A histidine sits in a loop on the surface of PTS sugar transporter subunit IIA from Marinococcus, with aliphatic and aromatic side chains around it and a leucine-rich helix nearby. This is the site addressed by a helical minibinder of 67 residues. All structures and binding effects described here are computed predictions, not measurements.

Target sequence: MKFLPEEMINVQHPVSSPEEAIRAAGDLLEKEKTISSSYIQAMVEAYISQGAYFVLAPGVAVPHARPQDGALESAISFVQLEEPVVFGHSTNDPVTLVFGLSAASNDEHLHILQKLTMLLNDPSTIEHMKKAQNVEDIKKIIQRSGMKK

Starting binder: MSEEELKEYQIATIINLFAIAAQIFGDTDDEAAEEIDRFIKDQYSEEEREEIKKRLKELLEEMRARQ

This is the structural model for those sequences.
């Protein structure tokens, strides 16, 4: 399981569209071998067909696909967008924070979702992440949120 | 944010993430309700947990209707 390792964090990342934001989060997962390229395509296609259903809280998106689409290891990547992006969600747009979720079919998938829930469940943590200027800021926020447990 | 607004934010966030998990893994409504209950057991009263589980099942039904 890989929960927000430094190598899977991008800060102030420029994108021009929701698709680019999803791909940016997916590229981090793929670079670290936690998904296949087919998983990225599945995440993008899910957005095209189903809309912004994964925009779960104000400013926060959690793009994901199914394990059979190419999840190799349970993981969370993180992209803070340089500029907010409108995904089309009725109440939670625009998005600044994108958490790519790889949910593999193993015992670790529930654990990684529980860790993500604990992180997102604190709006002060989310506001600090929106204001982060570099990867070190994000690492400190993660440490203070108790995710190291 | 008010204390009540914070509580609703937290409940909604929990429900949304557990609904996504249930969709990804094909959990039944009862399996999803059991998983979320285990996560929130020490944080909410029995009455609150029953309402949260009800809201989760309602969201799962809505998600199925969109597909």
């Amino acid at each position: 399981m890989k929960f927000l390792p430094e190598e899977m964090i991008n800060v102030q990342h420029p994108v021009s569209s929701p698709e680019e934001a999803i791909r940016a989060a997916g590229d981090l997962l793929e670079k670290e071998k936690t998904i296949s390229s087919s998983y990225i395509q599945a995440m993008v296609e899910a957005y095209i067909s189903q809309g912004a259903y994964f925009v779960l809280a104000p400013g926060v998106a959690v793009p994901h696909a199914r394990p059979q689409d190419g999840a190799l290891e349970s993981a969370i990547s993180f992209v803070q967008l340089e500029e907010p992006v409108v995904f089309g969600h009725s109440t939670n747009d625009p998005v600044t924070l994108v958490f790519g979720l790889s949910a593999a079919s193993n015992d670790e998938h529930l654990h990684i979702l529980q860790k993500l829930t604990m992180l997102l469940n604190d709006p002060s943590t989310i506001e600090h992440m929106k204001k982060a200027q570099n990867v070190e800021d994000i690492k400190k926020i993660i440490q203070r949120s108790g995710m190291k447990k | 944010m008010s204390e009540e607004e914070l509580k609703e934010y937290q409940i909604a966030t929990i429900i949304n993430l557990f609904a996504i998990a249930a969709q990804i893994f094909g959990d039944t409504d009862d399996e999803a309700a059991e998983e979320i209950d285990r996560f929130i057991k020490d944080q909410y009263s029995e009455e609150e947990r029953e309402e949260i589980k009800k809201r989760l099942k309602e969201l799962l039904e809505e998600m199925r209707a969109r597909q």

The histidine is target His64. Each mutant is built on and compared with the baseline, the best design so far.

## Mutant 1: Q10E

Q10E, in the binder's first helix, strongly disfavors predicted binding. Gln10 donates a hydrogen bond to the backbone of target Asn121. Glutamate still touches that residue but cannot donate, and its negative charge may be poorly tolerated beside a backbone carbonyl.

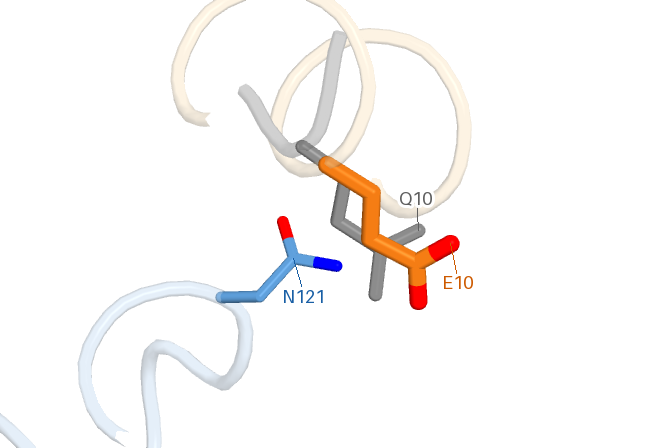
Q10E beside target Asn121, with the old side chain gray, the new one orange and the target blue. Here and below, any dashes link polar atoms that lie close in one sampled model; the text goes by what most predictions agree on, which may be fewer bonds.

## Mutant 2: T13Y and I14S

With T13Y and I14S in place, predicted binding falls. Tyrosine keeps threonine's contact with target Leu120, adds Leu56, Leu116 and Thr117, and hydrogen-bonds to the Leu116 backbone. Serine, however, gives up isoleucine's packing against target Thr117. Either that loss or the tyrosine's bulk could be responsible.

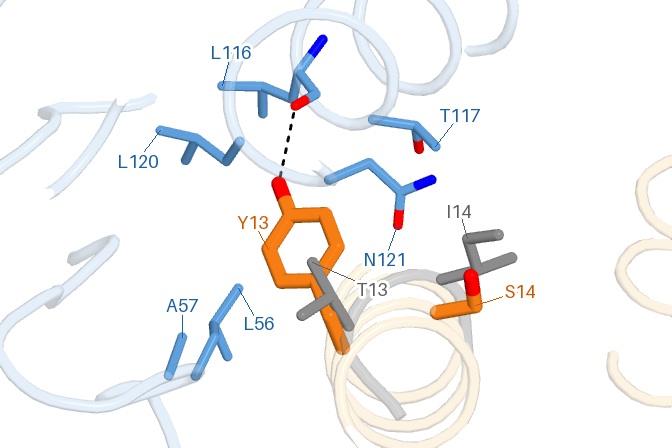
T13Y and I14S with target Leu56, Leu116, Thr117 and Leu120.

## Mutant 3: I14E and L17W

According to the prediction, the I14E/L17W mutant binds far worse than the baseline. Binder Ile14 rests on target Thr117, and binder Leu17 lies among target Leu56, Leu116, Thr117 and Leu120. The mutant cannot be placed reliably, so its contacts are unknown. A charge and a large ring plausibly overload this mostly nonpolar patch.

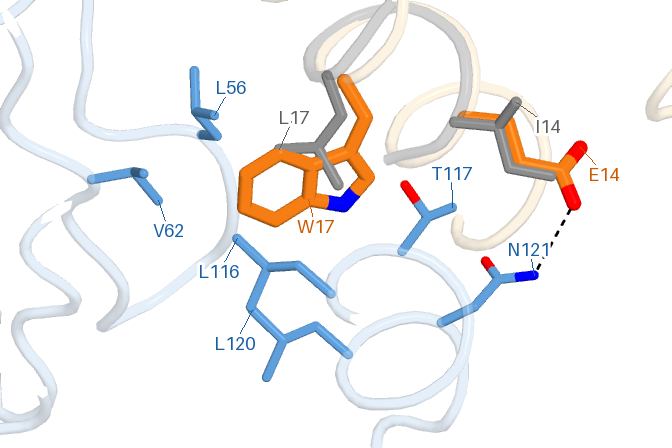
I14E and L17W with target Leu56, Leu116, Thr117 and Leu120.

## Mutant 4: Q10E and F18M

With Q10E and F18M introduced, computed affinity drops sharply. Glutamate again forfeits the hydrogen bond to target Asn121, while neither phenylalanine nor methionine at binder position 18 holds a lasting contact. Q10E alone suffices for a loss this large.

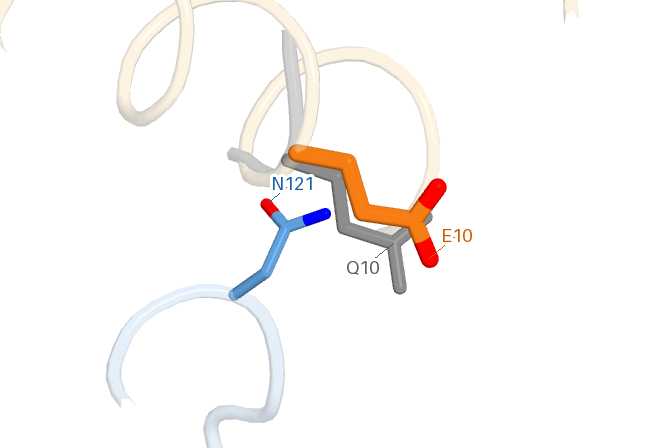
The Q10E replacement next to target Asn121.

## Mutant 5: Y9H and L17V

For Y9H with L17V, predicted binding is steady, and the baseline stays. Histidine preserves tyrosine's hydrogen bond to the target Leu120 backbone and its packing on Asn121 and Pro123, but not Ala57. Valine keeps target Leu116 and exchanges leucine's other partners for Leu113. Binder Gln10 also loses its hydrogen bond, which suggests that glutamate there costs more than one missing bond.

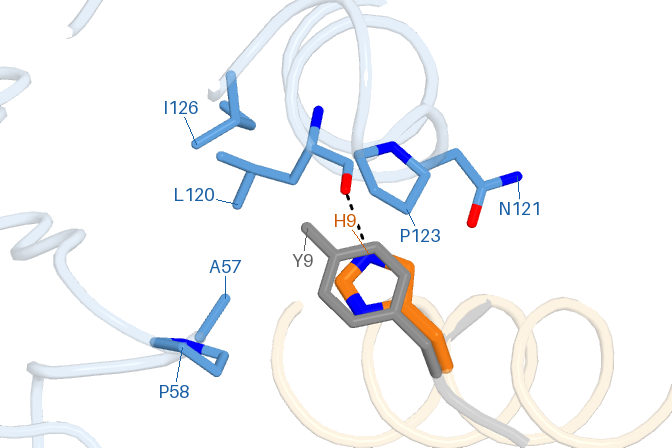
Y9H with target Ala57, Leu120, Asn121 and Pro123.

## Mutant 6: I24L

I24L, late in the first helix, has a neutral influence on modelled binding and is not retained. Both isomers touch target His64 and Pro67, with leucine reaching Arg66 instead of Ala103. Binder Leu17 and Ala21 lose target Leu120 and Leu113, respectively. The site appears to tolerate either branching pattern.

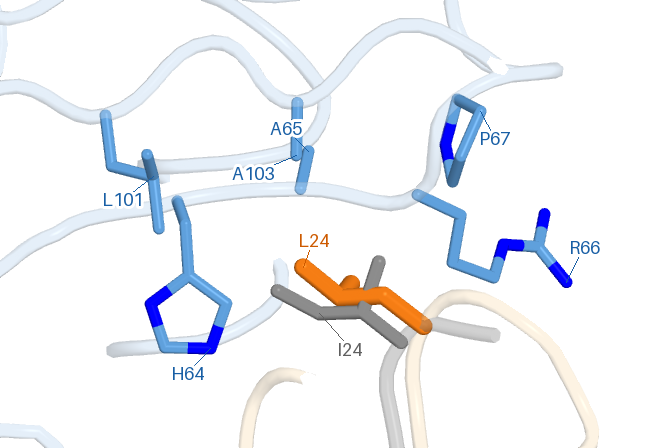
I24L with target His64, Arg66, Pro67 and Ala103.

## Mutant 7: F18M and A21K

With F18M and A21K in place, predicted binding falls steeply. Methionine only grazes target Leu110. Lysine keeps alanine's contact with target Leu113, adds His109 and hydrogen-bonds to Asn106, but binder Thr13 and Leu17 both leave target Leu120. A long, charged side chain may shift the helix enough to outweigh the new contacts.

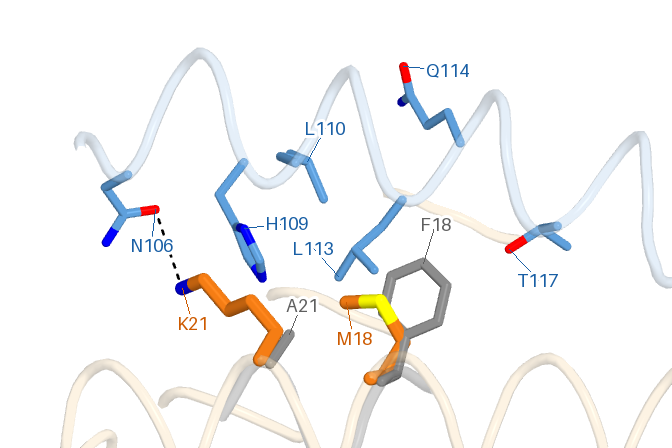
F18M and A21K with target Asn106, His109, Leu110 and Leu113.

## Mutant 8: M1F

The M1F mutant is predicted to bind worse than the baseline. The binder's N-terminal methionine brushes target Pro123, whereas phenylalanine finds no stable partner. So small a change in contact does not readily explain the loss.

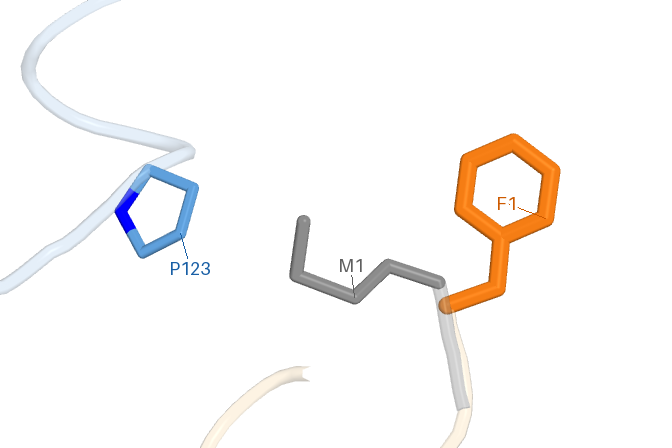
M1F with target Pro123.

## Mutant 9: I14V and N16D

With I14V and N16D introduced, computed affinity falls. Valine maintains isoleucine's contact with target Thr117. Aspartate stays against target Leu56 but loses asparagine's hydrogen bond to its backbone. Exchanging an amide donor for a carboxylate is the likelier cause, although neither replacement is tested alone.

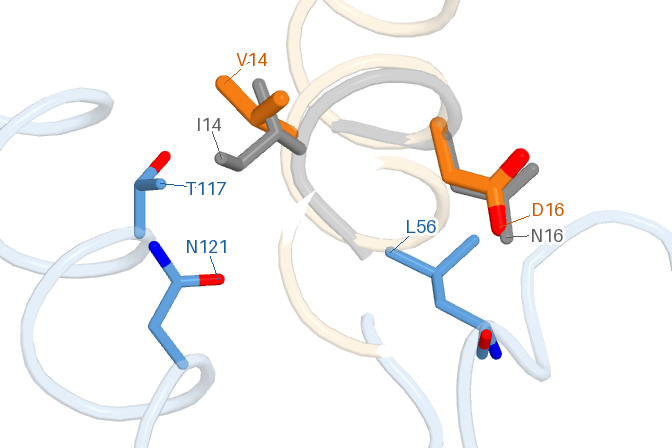
I14V and N16D with target Leu56, Thr117 and Asn121.

## Mutant 10: T13V

For T13V, predicted binding is higher, and this mutant becomes the baseline. Threonine packs against target Leu120, while valine lightly touches Ala57, Leu120 and Asn121. Farther along, binder Phe25 gains target Asn106 and binder Glu35 hydrogen-bonds to target His109, though binder Leu17 leaves target Leu120. Exchanging a hydroxyl for a methyl may make this position cheaper to bury.

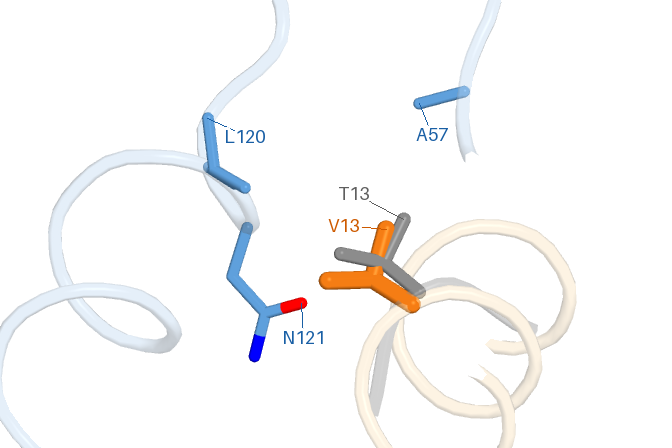
T13V with target Ala57, Leu120 and Asn121.

## Mutant 11: F25W and E61R

F25W in the first helix, together with E61R in the third, favors predicted binding, and both join the baseline. Tryptophan keeps phenylalanine's contacts with target Ala103, Asn106 and His109, trading Pro67 and Ser105 for Ile112. Binder position 61 has no persistent target contact before or after, so the broader ring is the more probable contributor.

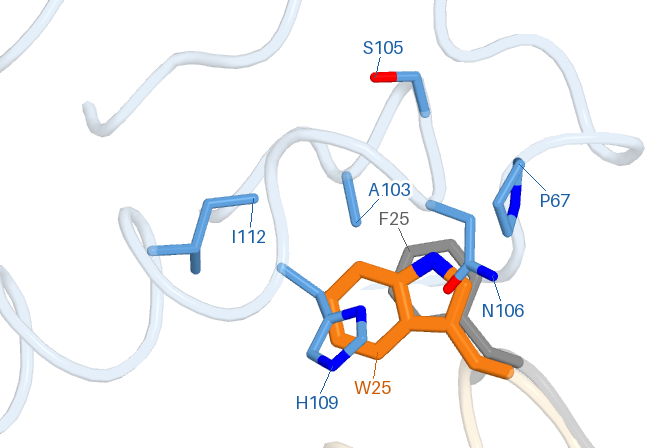
F25W with target Ala103, Asn106, His109 and Ile112.

## Mutant 12: Q10R and N16G

With Q10R and N16G in place, modelled binding falls. Arginine, a donor like glutamine, preserves the hydrogen bond to target Asn121. Glycine loses asparagine's bond to the target Leu56 backbone and most of its packing, and may also loosen the helix. Suspicion again falls on binder position 16.

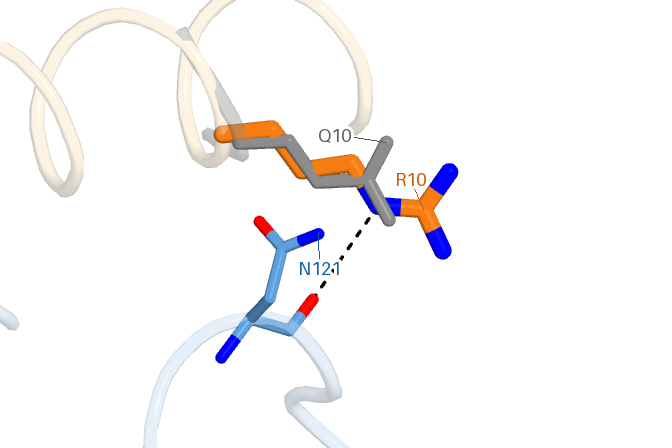
Q10R beside target Asn121.

## Mutant 13: I24T

According to the prediction, the I24T mutant binds worse than the baseline. Isoleucine packs against target His64, Pro67 and Ala103, whereas threonine only skims the loop from His64 to Pro67. The smaller, more polar side chain probably underfills a space that leucine occupies adequately.

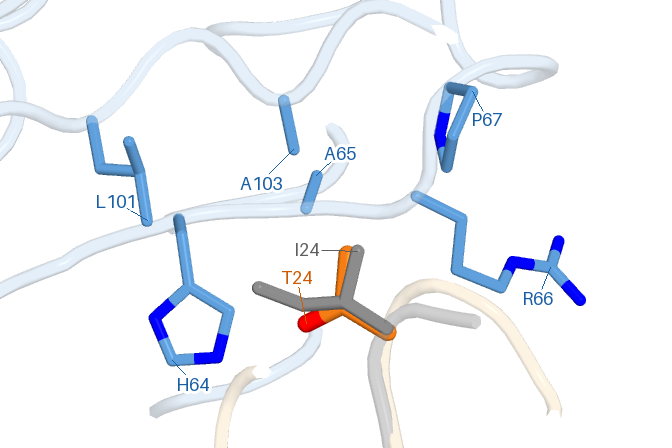
I24T with target His64, Ala65, Arg66 and Pro67.

## Mutant 14: V13I and W25F

With V13I and W25F introduced, computed affinity declines. Isoleucine touches target Leu120 as valine does, and phenylalanine regains target Pro67 and Ser105 at the expense of Asn106 and Ile112. Binder Asn16 and Glu35 lose their hydrogen bonds to the target. The result fits a preference for tryptophan, but extra bulk at position 13 could also matter.

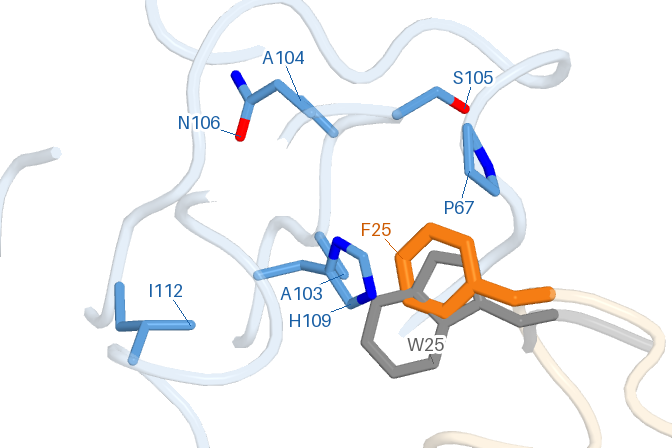
W25F with target Pro67, Ser105, Asn106, His109 and Ile112.

## Mutant 15: I20M and I24M

For I20M with I24M, predicted binding is level, and the isoleucines stay. Both methionines keep target His64 and reach Leu101. The first also exchanges target Leu56 for Val62, and the second releases Pro67. Flexible nonpolar chains seem to redistribute the packing without improving it.

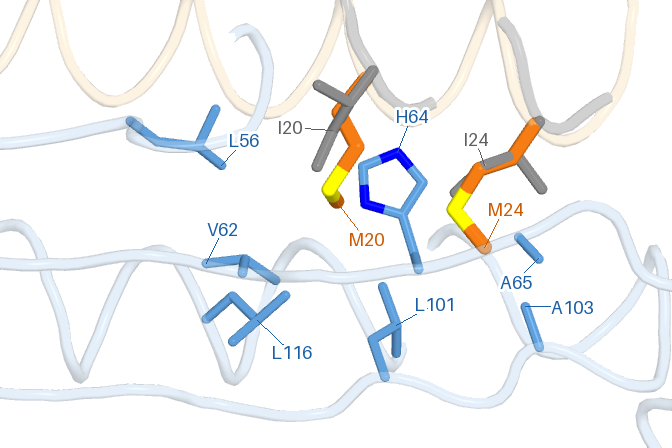
I20M and I24M with target Leu56, Val62, His64 and Leu101.

## Mutant 16: Q23M and M63I

Q23M and M63I, in the first and third helices, favor predicted binding and are both retained. Previously, glutamine only grazes target Gln50, and methionine target Tyr53. Both new side chains pack against Tyr53, while binder Ile20 moves from target Leu56 to Phe54. Nonpolar cover for the tyrosine ring plausibly explains the gain, which belongs to the pair.

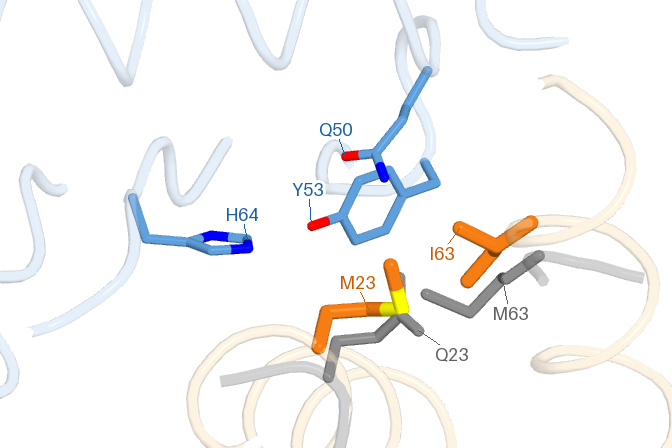
Q23M and M63I with target Gln50, Tyr53 and His64.

## The resulting binder

The best design is mutant 16, which carries T13V, Q23M, F25W, E61R and M63I. It is predicted to bind far better than the starting binder, with a confidently modelled interface.

Final sequence: MSEEELKEYQIAVIINLFAIAAMIWGDTDDEAAEEIDRFIKDQYSEEEREEIKKRLKELLREIRARQ

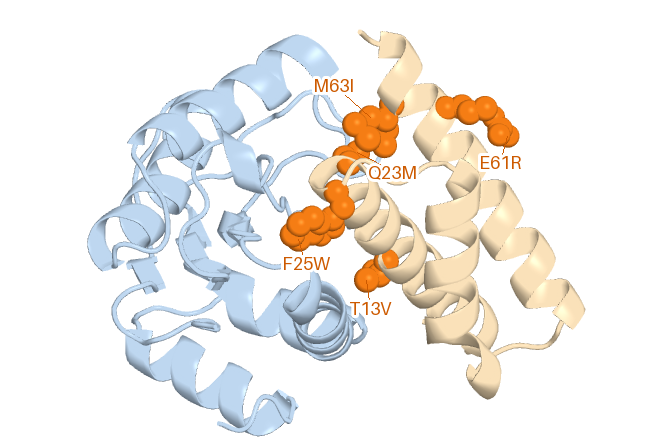
The final complex, with the target pale blue, the binder pale orange and side chains that differ from the start as orange spheres.

The predictions favor a first helix with a largely nonpolar face. Binder Val13, Ile14, Leu17 and Ala21 follow the target helix from Leu120 to Leu113, and medium-sized hydrophobic residues at positions 20 and 24 cover target His64. The preferred combinations put tryptophan at 25 against target His109, and nonpolar side chains at 23 and 63 against target Tyr53.

Around this core, the predictions favor hydrogen-bond donors at binder positions 9, 10 and 16, facing the backbone of target Leu120, Asn121 and Leu56, while binder Glu35 pairs with target His109. They argue against glutamate at 10, threonine at 24 and phenylalanine at 1. On the weaker evidence of paired replacements, they also discourage aspartate or glycine at 16, lysine at 21, and a polar residue at 14 combined with a large ring at 13 or 17.